The starting design was a 67-residue minibinder, two helices joined by a long loop, lying against the strands of its target, a DUF2147 domain-containing protein from Rhodobacterales. Every structure and binding outcome described here was computed, not measured.

Target sequence: MKKYLAIAVLLIATAGTAMANSPTGIWQLHRSKTNGIDHLNVQFGACGNAVCARIIEAIGVNGRPVASYPHVGKTIIRNMVHQGGGKYAGGTIWDPRRDKTFALEMQVRGGRIRAEACANAVLCRSFRWSRIR

Starting binder: SIMTKEEIIKKIEKMLEDLYDLIGPLLKNSGIFATTDEEDREEDEEENIKSIKDALEVIEELIEQLQ

Computed backbone of the complex, before any changes:
Amino acid sequence: MKKYLAIAVLLIATAGTAMANSPTGIWQLHRSKTNGIDHLNVQFGACGNAVCARIIEAIGVNGRPVASYPHVGKTIIRNMVHQGGGKYAGGTIWDPRRDKTFALEMQVRGGRIRAEACANAVLCRSFRWSRIR
Amino acid sequence: SIMTKEEIIKKIEKMLEDLYDLIGPLLKNSGIFATTDEEDREEDEEENIKSIKDALEVIEELIEQLQ
Repeated sequence: MKKYLAIAVLLIATAGTAMANSPTGIWQLHRSKTNGIDHLNVQFGACGNAVCARIIEAIGVNGRPVASYPHVGKTIIRNMVHQGGGKYAGGTIWDPRRDKTFALEMQVRGGRIRAEACANAVLCRSFRWSRIR
Repeated sequence: SIMTKEEIIKKIEKMLEDLYDLIGPLLKNSGIFATTDEEDREEDEEENIKSIKDALEVIEELIEQLQ
């Protein structure tokens, strides 16, 4: 029994390498200081065979959570499928301010995501996020 | 390909709607589409401006098909 516990601990310790190219974790997605909000913290996690993300808190310009922010708990990124090499595609991003949904592609590398949201084949928005945890 | 005038107008209207839906985040560098790192912001802005220009070219081409 104790021998198997030591093996289990070692296997858990090596899982961290796989996460370097995974979006799993907490990311800063919003940088506007309008309306007293500095940024949003978003948590990526598994949803079936894909990855999704939800808003877990809004951080005010004073560095504290804004309890009045209405979209905490809501999923903003859905159905992102790993394509290999840290590329994720096939999913969507929802803009809660405009209540609009766009096709999303993203490239994960270490603590950075480079993302592109598209309304159609021609009109796209490129942006980048940084991991905080 | 040959599109009807109605089909062309609907494509123009859809592109204008898409521009409206994205133009706020692009022009203000705000909301969930904002780039976090200042050093990356300029490159993303240049790419986004090019995308707007490409969309406007599509609208211009569609308008030419109405003539």

The binder's first helix laid L19 and L22 against target L123, with D18 hydrogen-bonded to target N120 and D21 paired with target K100. From the loop, F33 reached in among target I93, D95, F102, A117, R125 and F127. The second helix presented an acidic face, D40, E43, D44 and E47, to the target's R112, R114 and R128. Each step edited the best design so far, initially this one.

Introduced into this binder, M15G/S51E was a large setback for predicted binding. No reliable pose emerged, leaving only the old contacts as evidence. Binder M15 had rested on target N120, and S51 had hydrogen-bonded to the backbone of target V122 and C124. Glutamate probably fitted that close approach poorly, and glycine may have loosened the first helix. Both edits were dropped.

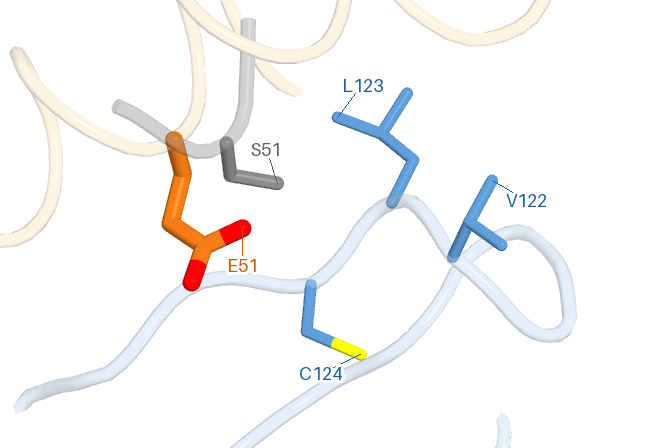
S51E beside target V122, L123 and C124, with the old side chain gray, the new one orange and target residues blue. Dashes in these pictures mark polar contacts in a single prediction; the text goes by what most predictions agree on, which may be fewer bonds.

Per the model, binding after Y20D/F33H moved downward, and the pair was discarded. Binder D20 gained a salt bridge to target R98, which the tyrosine had only grazed. H33 still met target F102, R125 and F127 but lost I93, D95 and A117, suggesting that a smaller, more polar ring cost more than the new bridge returned.

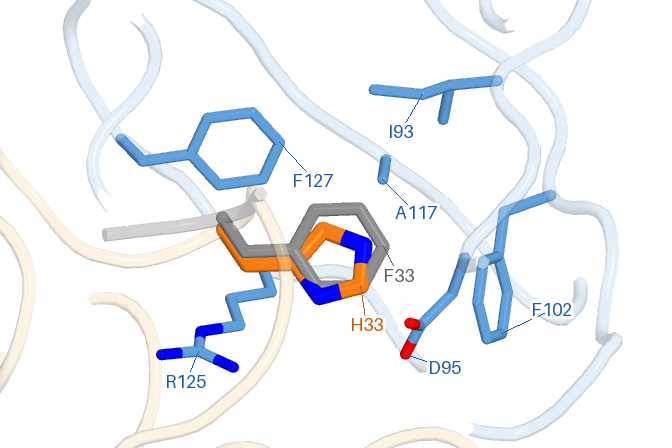
F33H among target I93, D95, F102, A117, R125 and F127.

The next step was I52L/V58F. Predicted affinity was neither raised nor lowered appreciably, so the starting design stayed. Binder residue 52 only brushed target L123 in either form, while F58 gave up the valine's contact with target V122. That end of the second helix seemed to contribute little.

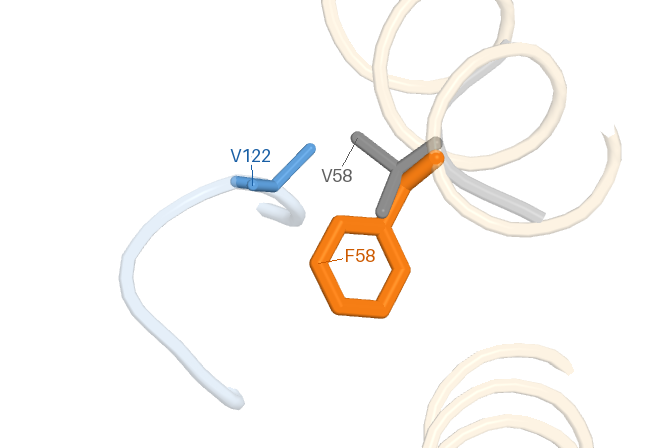
V58F near target V122.

Following A34W/E43Q, the modelled complex was about equally stable, and neither edit was kept. Binder W34 lay against target R31, which alanine had scarcely reached, and Q43 still touched target R128 but without a salt bridge. A gain and a loss may have cancelled, or both may have been small.

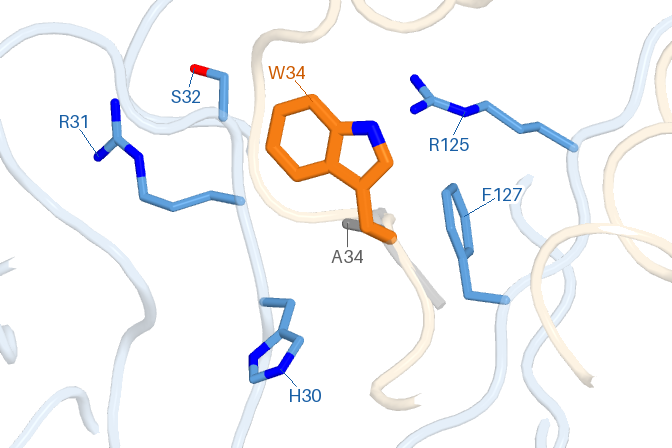
A34W with target H30, R31, S32, R125 and F127.

With L26V/R41F, the binder was predicted to grip the target about the same, and again nothing was carried forward. Binder V26 leaned on target R125 as leucine had. F41 removed a positive charge from beside target R31, which should have been welcome, but binder F33 also slipped off target I93 and D95, possibly offsetting any relief.

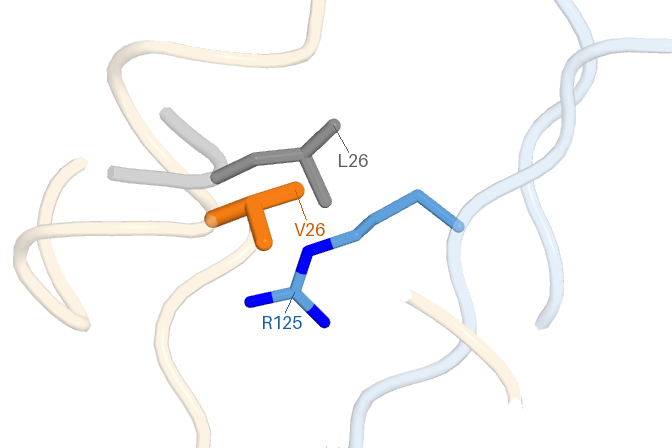
L26V beside target R125.

Introducing D21E/E47D set predicted binding back, and the pair was dropped. The longer binder E21 moved its salt bridge from target K100 to R98 and left target F102. The shorter D47 kept its bridge to target R114 but lost the hydrogen bond to target S126. Both charges were conserved, so side-chain reach probably mattered at one site or both.

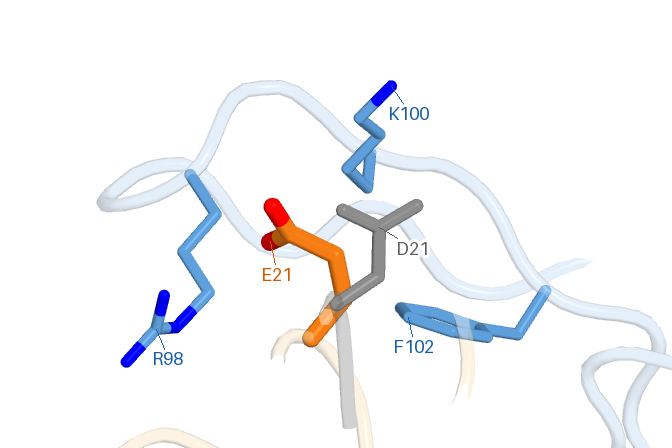
D21E with target R98, K100 and F102.

After F33Q/N48S, computed binding fell below that of the starting design, which remained the best so far. Binder Q33 gave up all the ring's packing and made only a main-chain hydrogen bond with target R31. S48 lost the asparagine's packing against target R125 and its bond to the backbone of target S126. Either loss could have explained the decline.

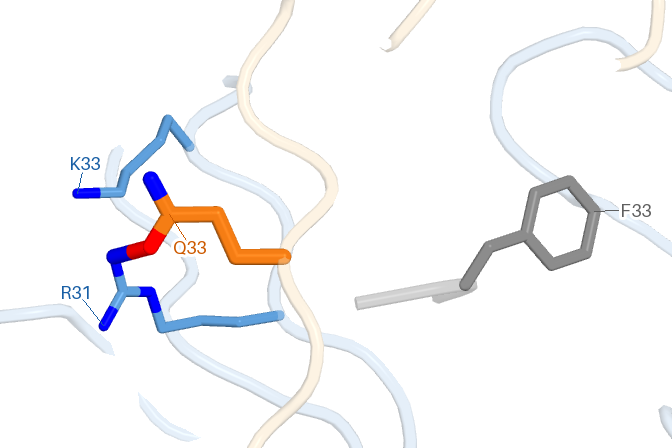
F33Q near target R31 and K33, with the old binder laid onto the new pose.

Then came D21F/T35Q, which lowered predicted affinity and was not kept. Binder F21 lay against target R98 and K100 but could not replace the aspartate's salt bridge, and it lost touch with target F102. Q35 preserved the threonine's bond to the backbone of target R128 and added packing, making position 21 the likelier cause.

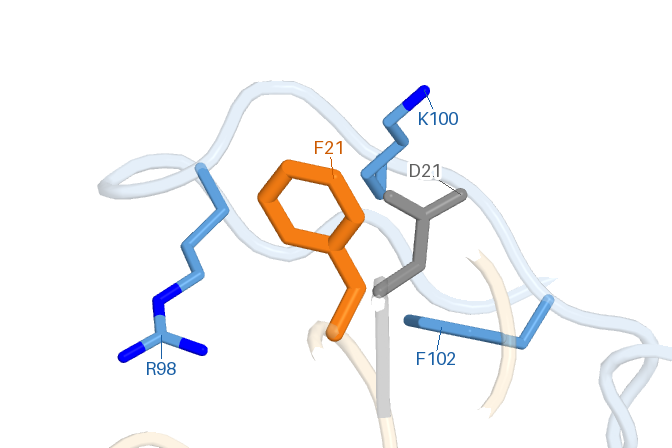
D21F with target R98, K100 and F102.

Following D18R/D40N, the complex was predicted to be far less stable, and the edits were discarded. The binder could not be placed with confidence. Its D18 had hydrogen-bonded to target N120, and D40 had bridged target R112 and R128. Removing two acids and adding an arginine plausibly suited this basic surface badly.

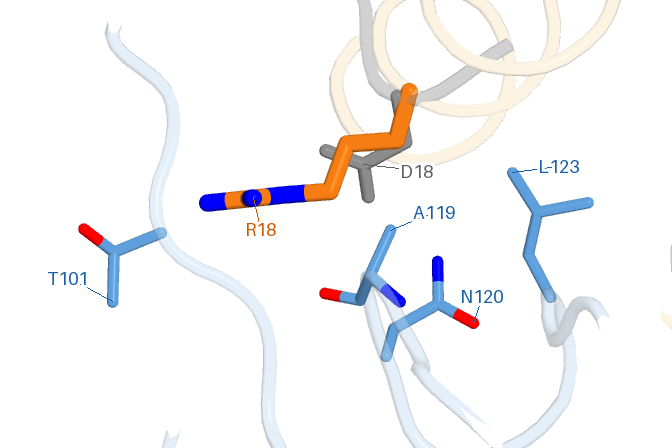
D18R near target T101, A119, N120 and L123.

With L19V/E39G, the modelled grip was worse, so the starting design stood. Binder V19 still touched target L123, and residue 39 had no lasting contact before or after, so the contacts did not explain the result. Both replacements favor helices less than the originals, which may have contributed.

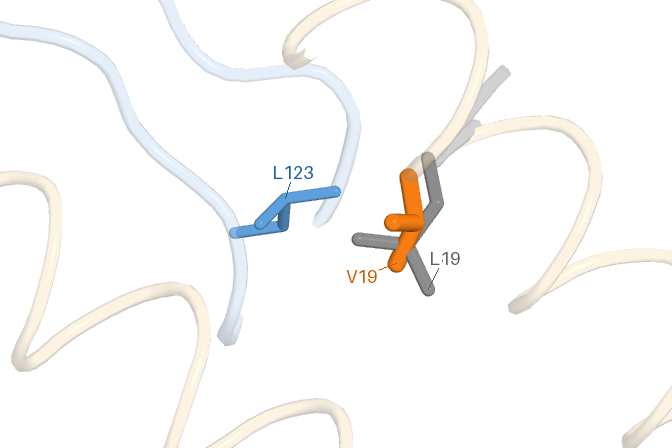
L19V beside target L123.

Introduced together, D18N/A34V were a setback for predicted binding and were left behind. Binder N18 stayed against target A119 but lost the hydrogen bond to target N120, while V34, like alanine, hardly met the target. Losing that bond with so similar a shape suggested a role for the carboxylate, though a branched valine could also have strained the loop.

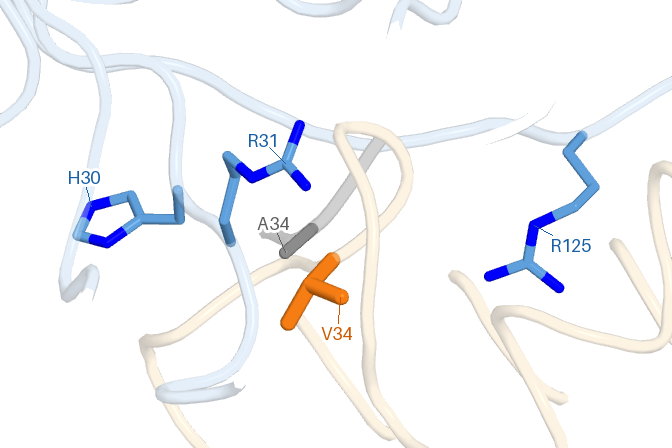
A34V near target H30, R31 and R125.

Per the model, binding after P25N/E47D moved sharply downward, and neither edit was retained. There was no trustworthy pose to inspect. Binder P25 had rested on target R98 and bonded through its backbone to target R125, while E47 had engaged target R114 and S126. E47D had appeared earlier in a milder loss, so I suspected the missing proline and its restraint on the loop.

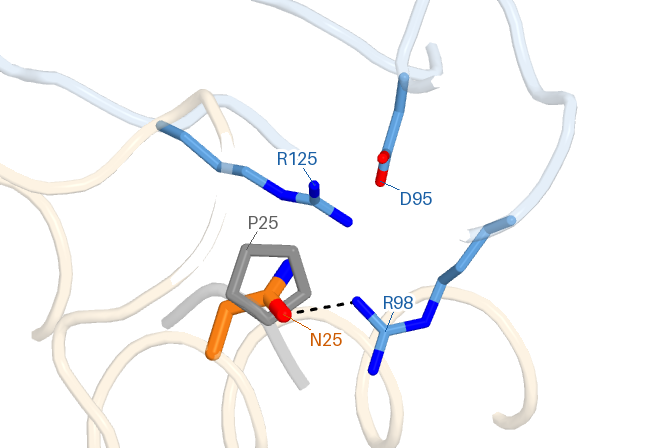
P25N with target D95, R98 and R125.

The next step, F33Y/E39P, greatly lowered predicted affinity and was rejected. It too gave no dependable pose. The added hydroxyl may have crowded the pocket that binder F33 filled around target F102 and F127. Equally, although binder E39 had no stable target partner, proline there could have distorted the second helix.

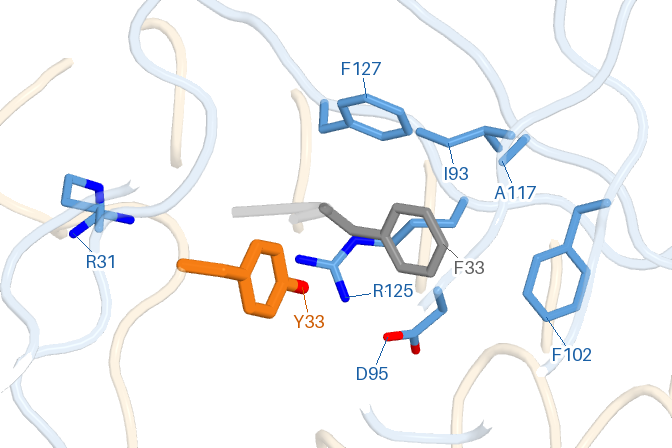
F33Y laid onto the earlier design's pose, among target R31, I93, D95, F102, A117, R125 and F127.

Following L27N/D40E, the modelled complex was more stable, and this became the best design so far. Binder E40 bridged target R112 and R128 just as aspartate had, and residue 27 held no steady contact in either form. Elsewhere, binder M15 gained target V122 and binder T35 settled against target R128, though other contacts lapsed. The longer acid may have reached the arginines more comfortably, or asparagine may have suited the loop better.

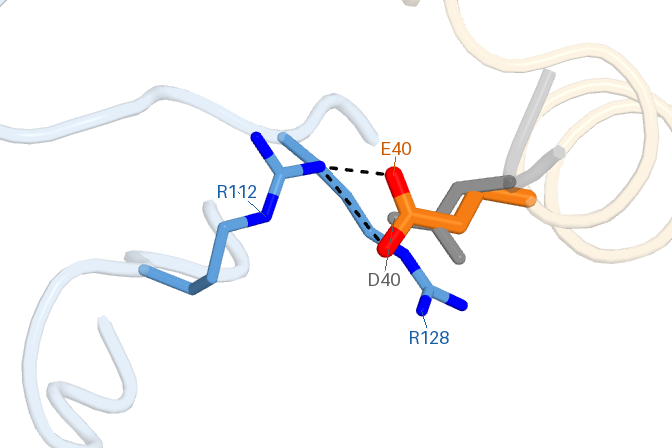
D40E with target R112 and R128.

With M15L/E40D, this new binder was predicted to hold the target less well, so M15 and E40 stayed. Binder L15 only skimmed target N120, where methionine had covered both N120 and V122. D40 kept both salt bridges, but binder T35 no longer packed against target R128. This fitted a preference for glutamate at 40, though the leucine could also have been responsible.

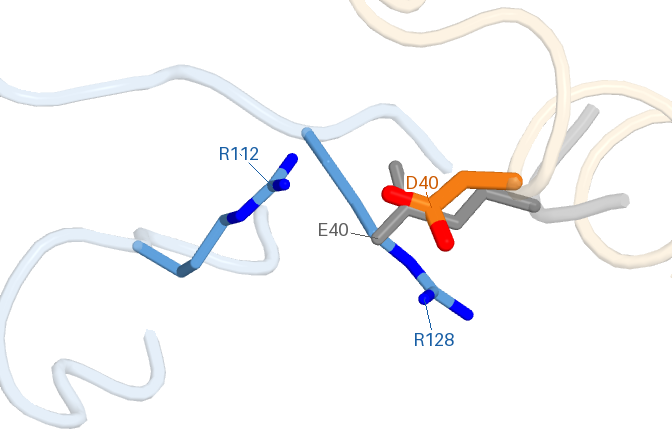
E40D with target R112 and R128.

Introduced into the same design, D18V/N48D was a severe setback for predicted binding and was dropped. No convincing pose was found. Valine could not have supplied the hydrogen bond from binder D18 to target N120. Aspartate, for its part, lacks the amide donor that binder N48 probably used to bond to the backbone of target S126.

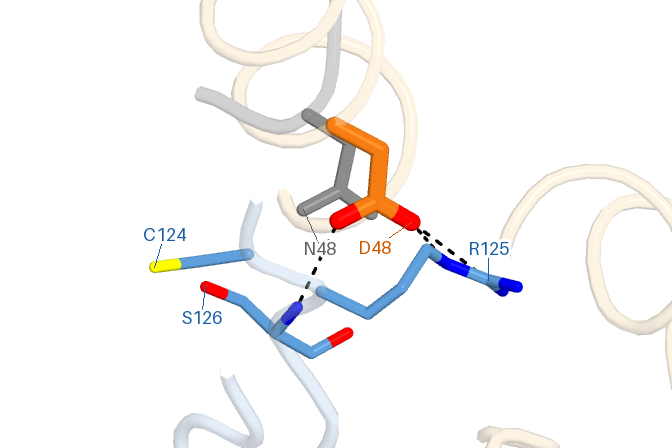
N48D beside target C124, R125 and S126.

Computed binding after A34G/E47L moved upward, and both edits joined the best design so far. Binder L47 gave up the salt bridge to target R114 and the hydrogen bond to target S126, but also removed an acid from beside target E116. G34, like alanine, touched the target only lightly, and binder D44 gained packing against target R128. Less repulsion, or a loop freer to turn, might have accounted for the gain.

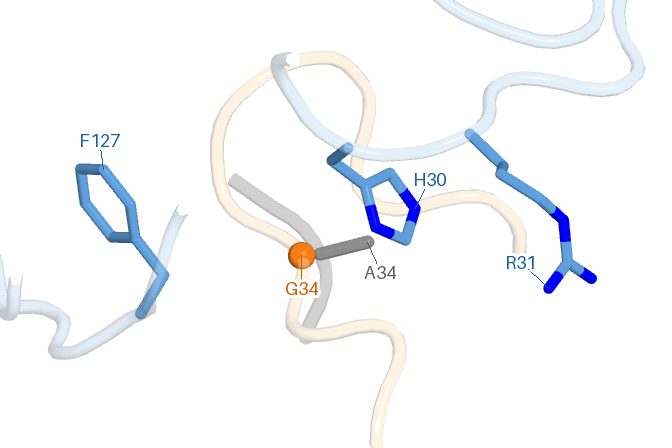
A34G near target H30, R31 and F127.

Next was I23M/G31A, which raised predicted affinity relative to the best design so far and was carried forward. Binder M23 kept the isoleucine's contact with target L123 and extended to target R125. A31 rested on target L40, where glycine had merely brushed nearby target loops. Binder Y20 also gained a hydrogen bond to target R98. Both edits added packing, so either may have helped.

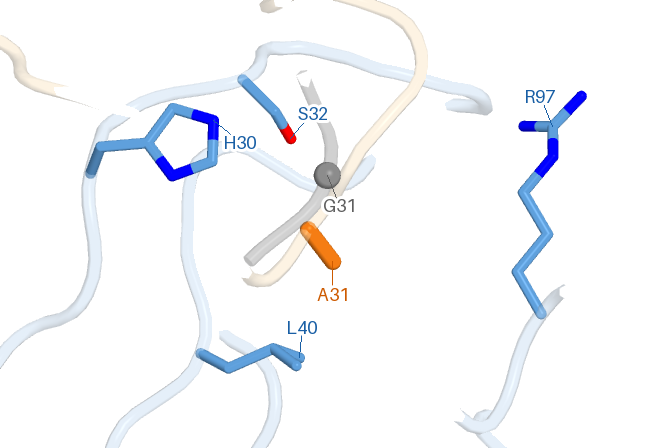
G31A with target H30, S32, L40 and R97.

Following E40A/E43L, the predicted complex was much less stable, and the edits were not kept. Binder A40 still touched target R128 and L43 grazed it, but the salt bridges from these positions to target R112 and R128 were gone. Nonpolar contact apparently could not substitute for charge pairing here.

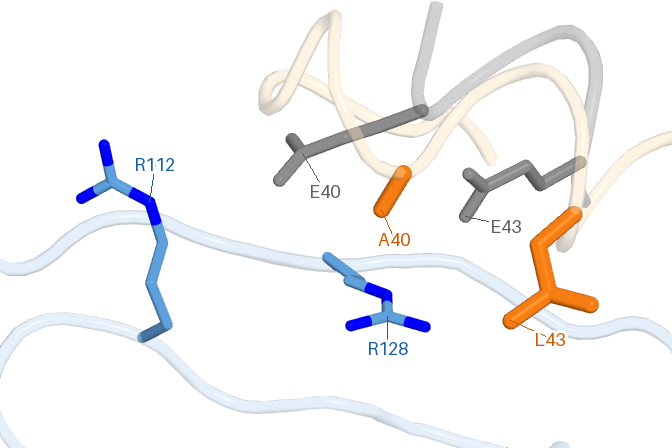
E40A/E43L with target R112 and R128.

The best design overall carried I23M/L27N/G31A/A34G/D40E/E47L. It was predicted to bind far better than the start, with a confidently modelled interface.

Final binder: SIMTKEEIIKKIEKMLEDLYDLMGPLNKNSAIFGTTDEEEREEDEELNIKSIKDALEVIEELIEQLQ

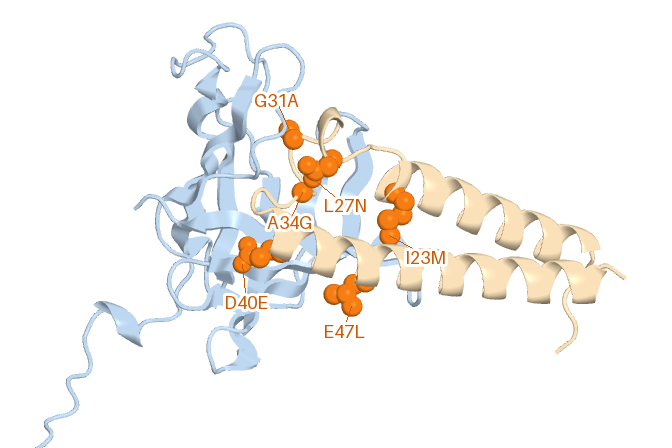
The whole final complex, with the target pale blue, the binder pale orange and side chains that differ from the start as orange spheres.

Because edits came in pairs, the preferences of single positions remained inferences. The predictions favored a binder with a nonpolar center: F33 in the pocket around target F102 and F127, I32 beside it, and L19, L22 and M23 over target L123. They favored acids on either side, with binder E40, E43 and D44 around target R128, E40 also reaching target R112, D21 at target K100 and D18 at target N120. An acid was not needed at binder position 47, near target E116, where leucine served. Binder N48 and S51 supplied short polar side chains for bonding to the target's backbone, M15 covered target N120 and V122, and the favored loop kept P25 while taking N27, A31 and G34.

The changes to avoid, on these predictions, were a more polar residue at binder position 33, replacement of D18, D21, N48 or S51, loss of the acid at 40, and glycine or proline within the helices. Even conservative edits accompanied both gains and losses, so this target appeared to ask for a particular side-chain length as well as a complementary charge.